Engineer: The target is FIVAR domain-containing protein from Staphylococcus aureus, and the starting binder is a nanobody, with both chains numbered sequentially as shown.

Target sequence: LKAQANGAQRVSNAQDVQRNTTELNTAMGQLKHAIADKTTTLASSKYVNADSTKQNAYTTKVTNAEHIISGTPTVVTTPSEVTAAANQVNSAKQELNGDERLRVA
Starting nanobody sequence: QVQLQESGGGLVQAGGSLRLSCAKSGRTFPIDVMGWFRQAPGKEREFVAAIVWEGGVTNYADSVKGRFTILRDKGMNTAYLQMNSLEPEDTAVYYCAAILFDLPRRRVLKFWGQGTQVTVSS

Backbone model:
Amino acid sequence: LKAQANGAQRVSNAQDVQRNTTELNTAMGQLKHAIADKTTTLASSKYVNADSTKQNAYTTKVTNAEHIISGTPTVVTTPSEVTAAANQVNSAKQELNGDERLRVA
Amino acid sequence: QVQLQESGGGLVQAGGSLRLSCAKSGRTFPIDVMGWFRQAPGKEREFVAAIVWEGGVTNYADSVKGRFTILRDKGMNTAYLQMNSLEPEDTAVYYCAAILFDLPRRRVLKFWGQGTQVTVSS
């Protein structure tokens, strides 16, 4: 019983570590996916013709994402912070208004 | 401060070719992206092509794919648009756009050329 109780505690601790590692890996996957189309987006009408404010928002969020992925400069980030960074990239990408601005030009 | 000088426009017969140039001069802001847009009379401005300066990834409007090629010369800070198999529907003013890095201020800046006319006759 004591050996089983100690074994159950170590299994519980291992499951917590595995869950936290899995959560971070999932969040990192989301972040990498959010920037996977960076060069295609930069070469697009929606980016090239966007307002400079929208371009800057996108560029800043992508740069932050790249730093998180590379770990440089070193920043300790949680899975929720990594997911928030992915959401920020995707939101800034959706805010790119270069296609709409073609009608105003 | 920063100037984009477009050149190479003109009158050409259908089926012909032209090569547009857009040279960036002035302050030494690194180039992020350069591209071309066009606007025909009575029509909305249209994306033509763009190139990401580092790595050279390109994108084209469907209407010009296979006929137009965007190129860059990094040493001359110049983008080119090679236009082949020109059609009367390609008649427009062509505008160069450049997205540049302002690294000290951690921002990008956008600049436009004044436009160069391309006219394709039947």
């Amino acid at each position: 019983l004591k050996a089983q109780a100690n074994g159950a505690q170590r299994v519980s601790n291992a499951q917590d570590v595995q869950r936290n590692t899995t959560e971070l890996n999932t969040a990192m996957g989301q972040l990498k996916h959010a920037i996977a189309d960076k060069t295609t987006t930069l070469a697009s009408s929606k980016y090239v013709n966007a307002d400079s404010t929208k371009q800057n928002a996108y560029t800043t969020k992508v740069t932050n994402a790249e730093h998180i992925i590379s770990g440089t400069p070193t920043v300790v980030t949680t899975p929720s912070e990594v997911t928030a960074a992915a959401n920020q990239v995707n939101s800034a990408k959706q805010e790119l208004n270069g296609d709409e601005r073609l009608r105003v030009a | 401060q920063v100037q984009l000088q477009e050149s190479g426009g003109g009158l050409v017969q259908a089926g012909g070719s032209l090569r547009l140039s857009c040279a960036k001069s002035g302050r030494t802001f690194p180039i992020d992206v350069m591209g071309w847009f066009r606007q025909a009379p009575g029509k909305e401005r249209e994306f033509v092509a763009a190139i990401v300066w580092e790595g050279g990834v390109t994108n084209y409007a469907d209407s010009v794919k296979g006929r137009f090629t965007i190129l860059r010369d990094k040493g001359m800070n110049t983008a080119y648009l090679q236009m082949n198999s020109l059609e009367p529907e390609d008649t427009a003013v062509y505008y160069c756009a450049a997205i540049l890095f302002d690294l000290p201020r951690r921002r990008v800046l956008k600049f436009w050329g004044q436009g160069t006319q391309v006219t394709v006759s039947s």

Analyst: Every structure and every binding effect discussed here is computed from modelled interfaces, not measured.

Engineer: The first candidate makes one change in CDR3, R106S. How does it fare?

Analyst: The predicted effect is neutral, so the starting design stays the parent. R106 only grazes the target's N56 and T60, and S106 has no steady contact at all. The neighboring V108 also loses its contact with T59. Probably little changes because the arginine was contributing little.

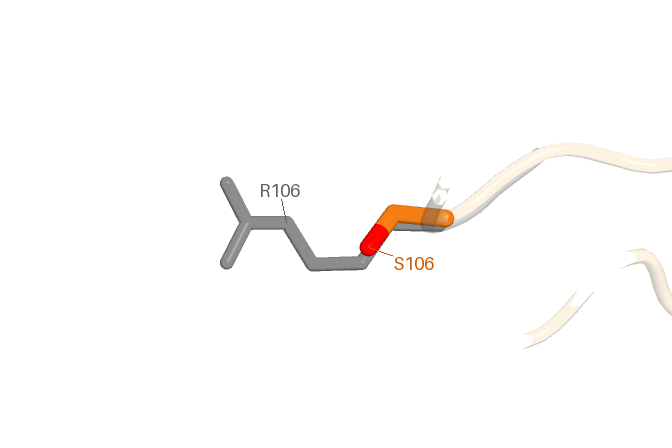
R106S, with the old side chain in gray and the new one in orange; no target residue, which would be blue, is close enough to be drawn. These views use one predicted model apiece and draw its polar contacts as dashes; a bond that most other predictions lack is treated as absent in the text.

Engineer: What about R106N at the same position?

Analyst: Neutral again by the score, and the parent stands. This time there are new contacts: N106 rests against T60, and its own backbone hydrogen-bonds to N56. The contacts don't explain why that brings no predicted gain.

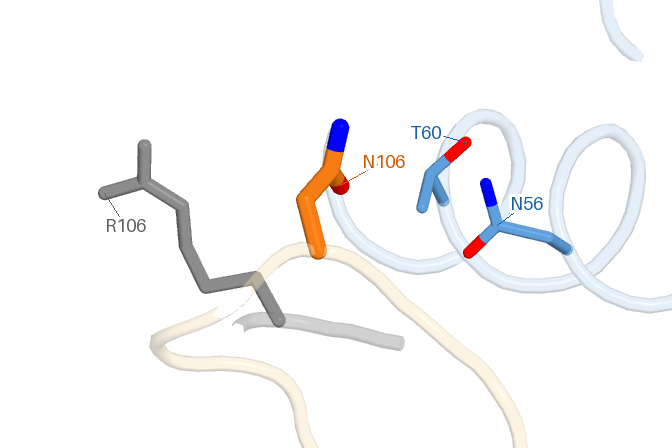
R106N, with target residues N56 and T60.

Engineer: The next candidate pairs V33A in CDR1 with K110T in CDR3. What is predicted?

Analyst: It is predicted to bind far more weakly, and the parent is kept. In the parent, V33 sits against L42 of the target, while the K110 side chain hydrogen-bonds to the backbone of A50, despite lying near the like-charged R101. The model gives no trustworthy placement for the pair, so its new contacts can't be read. A likely reason is that both replacements are smaller and reach less far, but the two effects can't be separated.

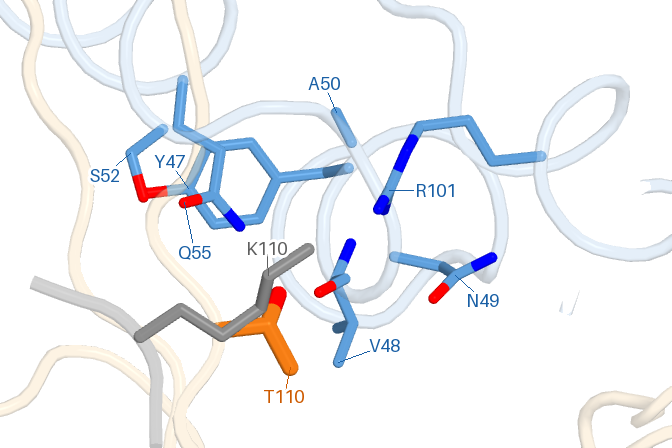
K110T laid onto the parent's pose, near target residues Y47, V48, N49, A50, S52, Q55 and R101.

Engineer: Now A50M in CDR2 together with R106K in CDR3?

Analyst: This candidate is far inferior by the score, so the parent doesn't change. The binder's A50 is a small residue lying against the target's A43, and R106 makes only its light contact with N56 and T60. The pose is again unreliable. Methionine may be too bulky for a spot that alanine fills, though R106K came with it and could share the blame.

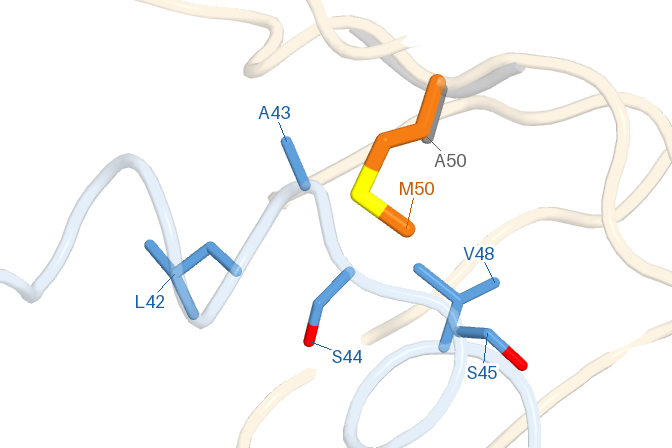
A50M laid onto the parent's pose, near target residues L42, A43, S44, S45 and V48.

Engineer: And V57Q in CDR2 with I99N in CDR3?

Analyst: The pair is predicted to destabilize the complex severely, and the parent remains. V57 lies against T39 and I99 against Y47, both through nonpolar side chains. Each change brings in a polar amide, which probably suits those contacts less well. No dependable pose emerges to show which change matters more.

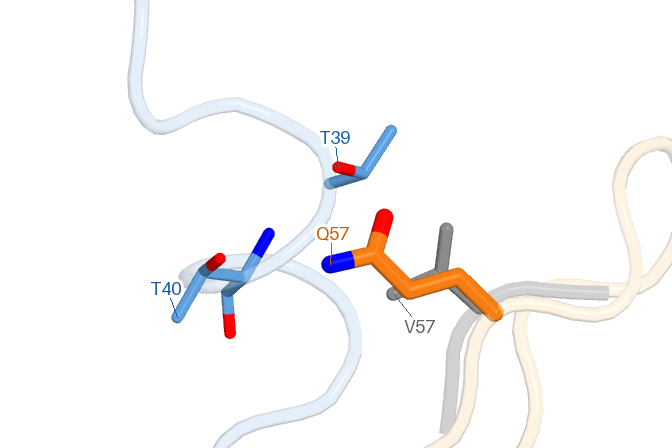
V57Q laid onto the parent's pose, near target residues T39 and T40.

Engineer: Suppose V57 becomes alanine instead, V57A, alongside F101L in CDR3?

Analyst: There is no real predicted effect either way, and the parent is retained. A57 still touches T39, as the valine does. F101 rests against T59 in the parent, and L101 loses that contact. The likely reading is that a smaller nonpolar residue is enough at 57 and that the F101 contact is worth little, although offsetting effects can't be excluded.

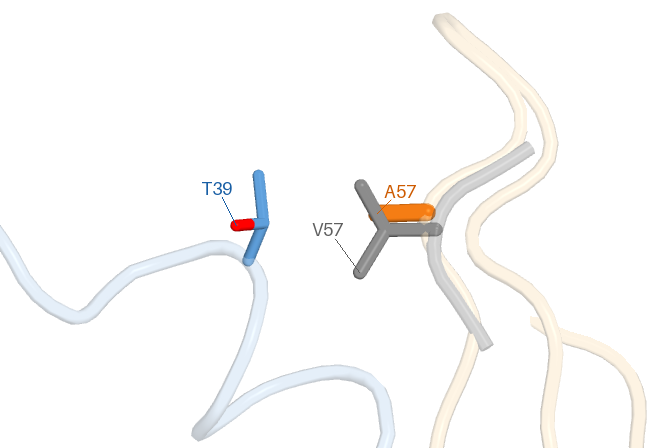
V57A, with target residue T39.

Engineer: Next come N59R in CDR2 and R107Q in CDR3.

Analyst: The predicted effect is strongly negative, leaving the parent in place. The N59 side chain hydrogen-bonds to the backbone of A43 and also lies against that residue, whereas R107 only brushes N56. The new arrangement can't be modelled with any confidence. Arginine is much larger than asparagine and carries a charge, so it may not fit where N59 does, but the pairing leaves that unproven.

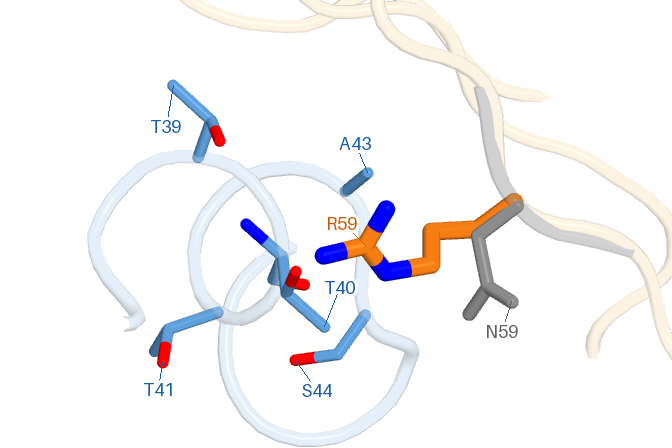
N59R laid onto the parent's pose, near target residues T39, T40, T41, A43 and S44.

Engineer: What does A50W with V108F do, putting aromatic residues in CDR2 and CDR3?

Analyst: It is predicted to impair binding badly, and the parent holds. A50 makes its close contact with the target's A43. V108 touches Q55, N56 and T59, and its backbone hydrogen-bonds to N56. Both replacements are much larger, so crowding is a reasonable inference, but the uncertain pose can't say at which position.

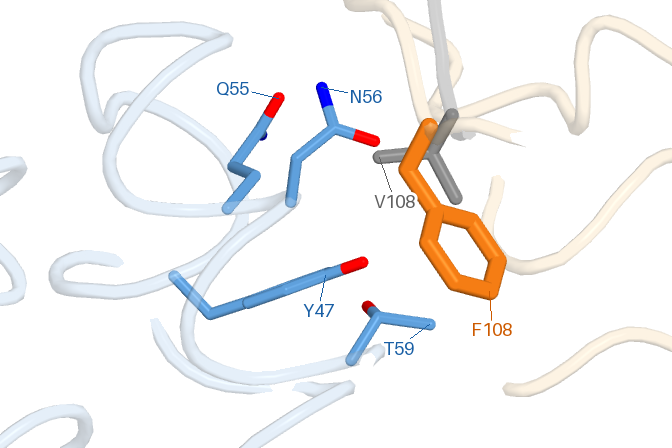
V108F laid onto the parent's pose, near target residues Y47, Q55, N56 and T59.

Engineer: Histidine at two positions, then: V57H and I99H?

Analyst: By the score this candidate is far inferior, and the parent is unchanged. The contacts at stake are V57 with T39 and I99 with Y47. Histidine is more polar than either residue it replaces, which may weaken these nonpolar contacts. The model doesn't settle on a pose, so the share of each change is unknown.

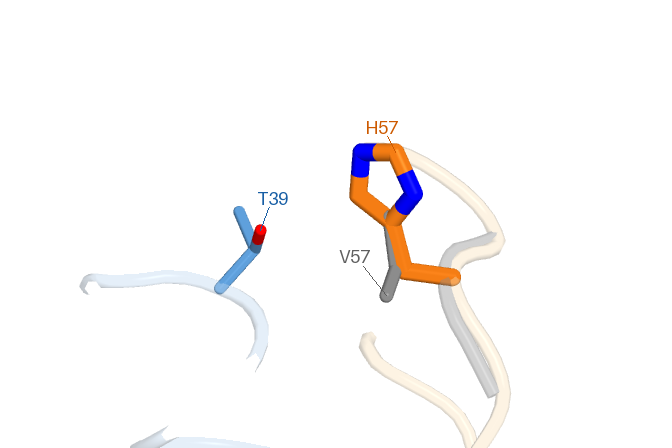
V57H laid onto the parent's pose, near target residue T39.

Engineer: How about A50I with V108P?

Analyst: Binding is predicted to be much weaker, so the parent carries on. Isoleucine is bulkier than the alanine that meets A43. Proline restricts the backbone at 108, where the parent's valine makes a backbone hydrogen bond to N56. Either could plausibly do the damage, and with no reliable pose the two can't be told apart.

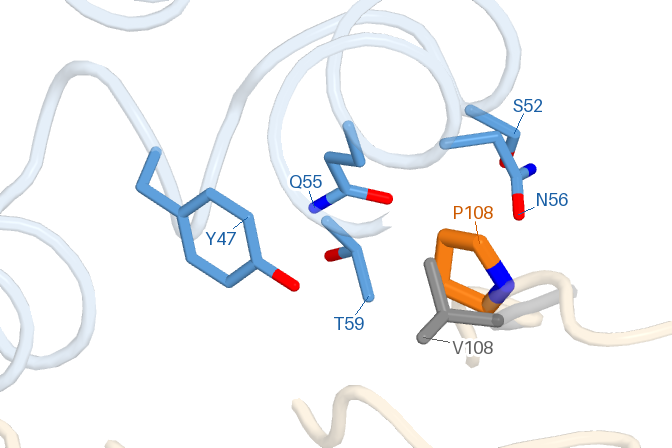
V108P laid onto the parent's pose, near target residues Y47, S52, Q55, N56 and T59.

Engineer: The next candidate combines V33S and V108T. These are modest in size; is the result modest too?

Analyst: No, the pair is predicted to destabilize the complex strongly, and the parent stays. V33 meets L42, and V108 meets Q55, N56 and T59. Both changes put a hydroxyl where there was a purely nonpolar side chain, so lost nonpolar contact is the likeliest reason. The pose is too uncertain to confirm it or to assign the loss to one position.

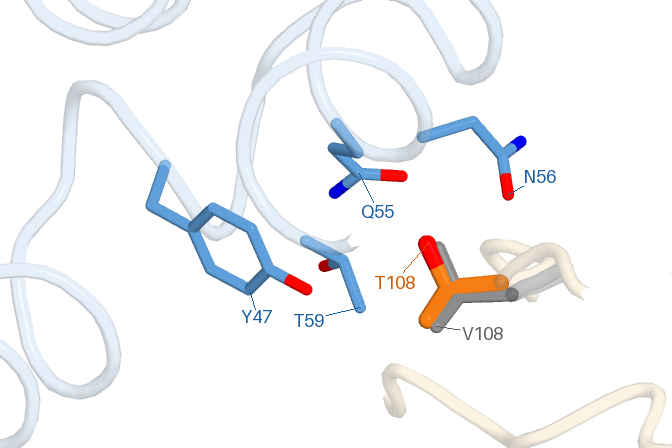
V108T laid onto the parent's pose, near target residues Y47, Q55, N56 and T59.

Engineer: And V108N with K110M, both in CDR3?

Analyst: The predicted effect is heavily negative, and the parent is kept. N108 replaces a nonpolar side chain with a polar one. M110 can't replace the hydrogen bond that the lysine side chain makes to the backbone of A50. Both losses could matter, but no trustworthy pose shows how they divide.

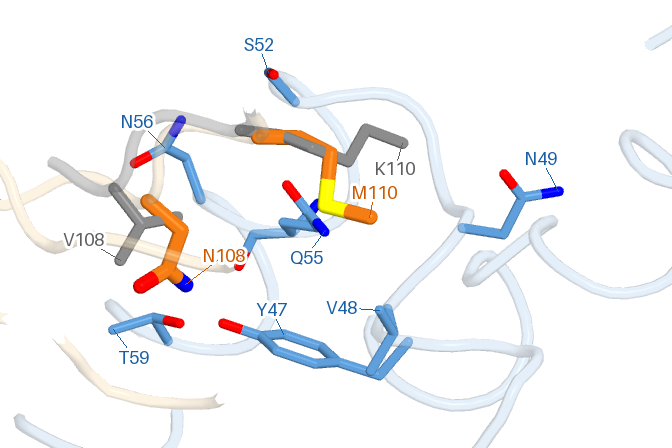
V108N and K110M laid onto the parent's pose, near target residues Y47, V48, N49, S52, Q55, N56 and T59.

Engineer: Moving to CDR1, what does the single change D32Y do?

Analyst: It is predicted to improve binding, and D32Y becomes the new parent. D32 has no steady contact with the target, while Y32 rests against L42. I99 also gains a contact with Q55, though V108 gives up the one with T59. The likely benefit is that a large aromatic ring covers the nonpolar L42 in a way that a small charged side chain can't.

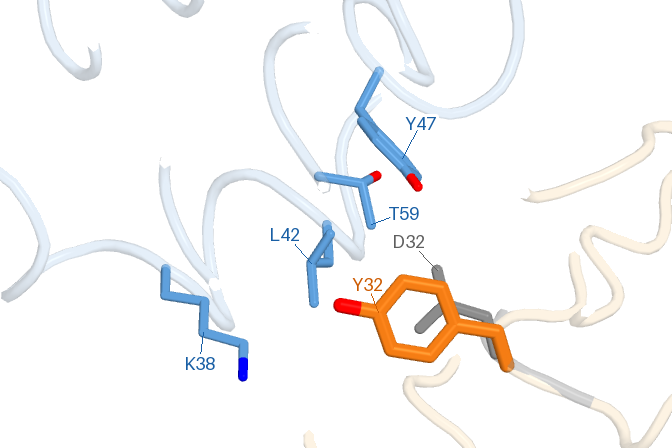
D32Y, with target residues K38, L42, Y47 and T59.

Engineer: On that new parent, what happens with R105L in CDR3?

Analyst: Essentially nothing, by prediction, so the D32Y design remains the parent. Neither R105 nor L105 has a steady contact with the target, which fits the flat result.

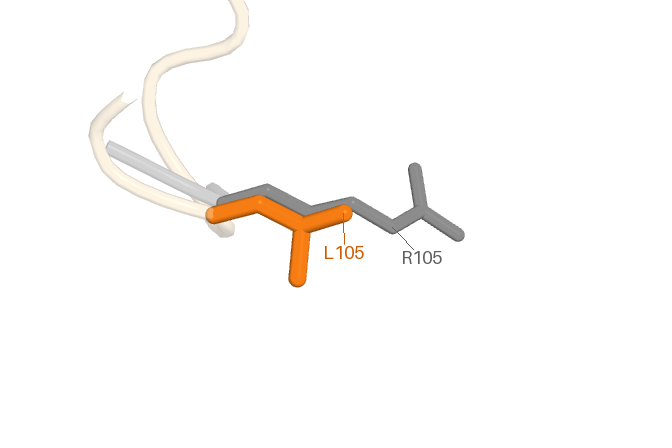
R105L; no target residue is close enough to be drawn.

Engineer: F101I, again as a single change?

Analyst: The score puts it level with the parent, which is not replaced. In the D32Y design, F101 no longer has a steady contact, and I101 doesn't make one either. With nothing gained or lost there, a neutral result is unsurprising.

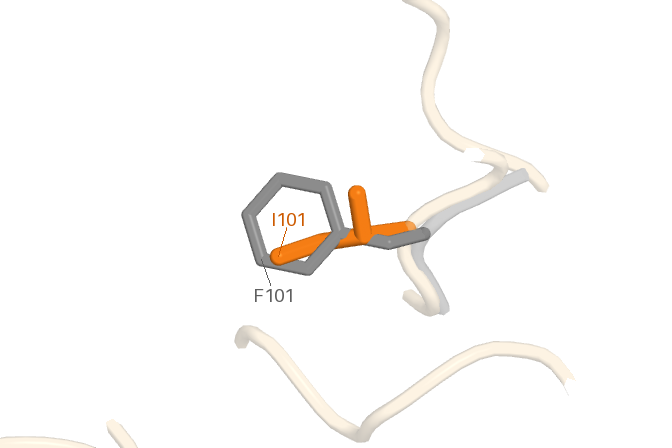
F101I; no target residue is close enough to be drawn.

Engineer: Now F101I again, but with R106I added?

Analyst: This candidate is predicted to bind more tightly than the parent, and it takes over that role. I106 settles against T59 and T63, and its backbone hydrogen-bonds to T60; R106 had no steady contact in the D32Y design. I101 touches T59 only lightly. V108 regains T59, while I99 loses Y47. Since F101I alone is neutral on the same parent, the gain probably depends on R106I, whose nonpolar side chain suits this surface better than a charged one. R106I alone is untested, so the two may still work together.

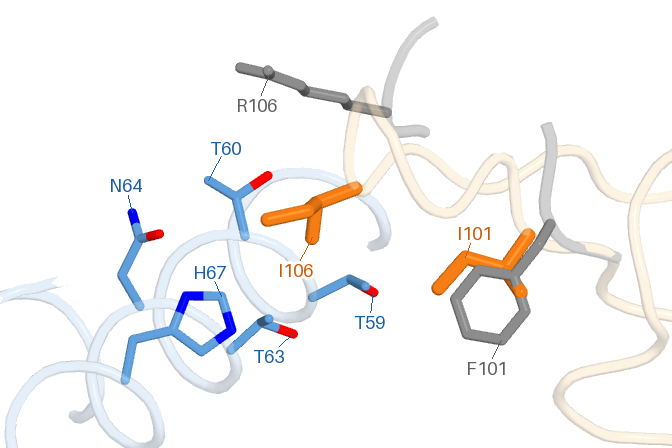
F101I and R106I, with target residues T59, T60, T63, N64 and H67.

Engineer: Last, what if position 32 changes again, Y32S?

Analyst: It is predicted to impair binding greatly, and the parent stands. Y32 rests against both L42 and T59 here, but S32 keeps only a faint contact with L42. I106 also loses its contact with T59. As this is a single change, the loss belongs to position 32, probably because serine is too small and polar to replace the aromatic ring.

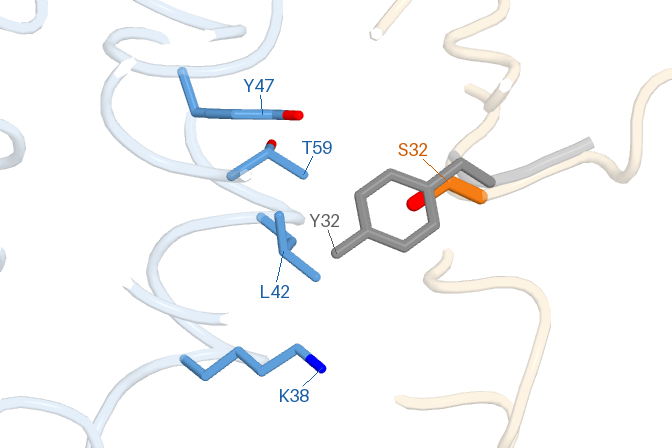
Y32S, with target residues K38, L42, Y47 and T59.

Engineer: Which design comes out best overall?

Analyst: The one carrying D32Y, F101I and R106I, which is predicted to bind far more tightly than the starting nanobody.

Final nanobody sequence: QVQLQESGGGLVQAGGSLRLSCAKSGRTFPIYVMGWFRQAPGKEREFVAAIVWEGGVTNYADSVKGRFTILRDKGMNTAYLQMNSLEPEDTAVYYCAAILIDLPRIRVLKFWGQGTQVTVSS

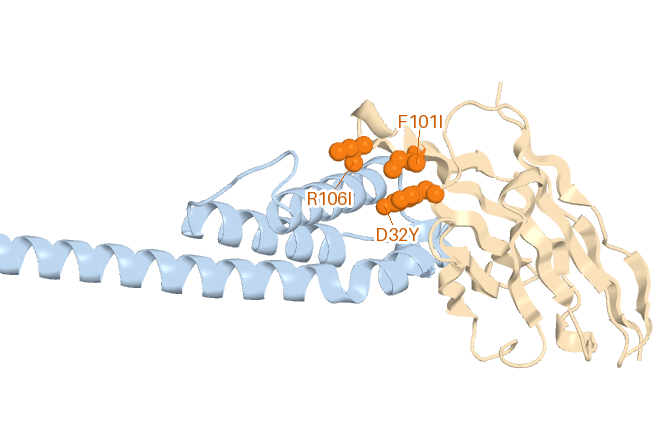
The whole final complex, with the target in pale blue, the binder in pale orange and the side chains that differ from the start as orange spheres.

Engineer: What does this target want from a binder?

Analyst: The predictions favor a mostly nonpolar surface with a few well-placed polar contacts. The clearest position is 32, where an aromatic tyrosine over L42 and T59 outscores both aspartate and serine. At 106, isoleucine against T59 and T63 looks best, while serine and asparagine are merely neutral.

Around these, the predictions favor keeping V33 on L42, I99 near V48 and Q55, and V108 on Q55, N56 and T59. Every replacement tried at those three positions accompanies a large predicted loss, but always as part of a pair. The same doubt applies to the small A50 beside A43, where bulk is best avoided, and to N59 and K110, whose side chains hydrogen-bond to the target's backbone. Position 57 seems to accept a small nonpolar residue, whereas polar ones appear only in failing pairs. Positions 101 and 105 look tolerant.

Framework residues F37, E44, R45 and F47 also touch the target, but no change tests them.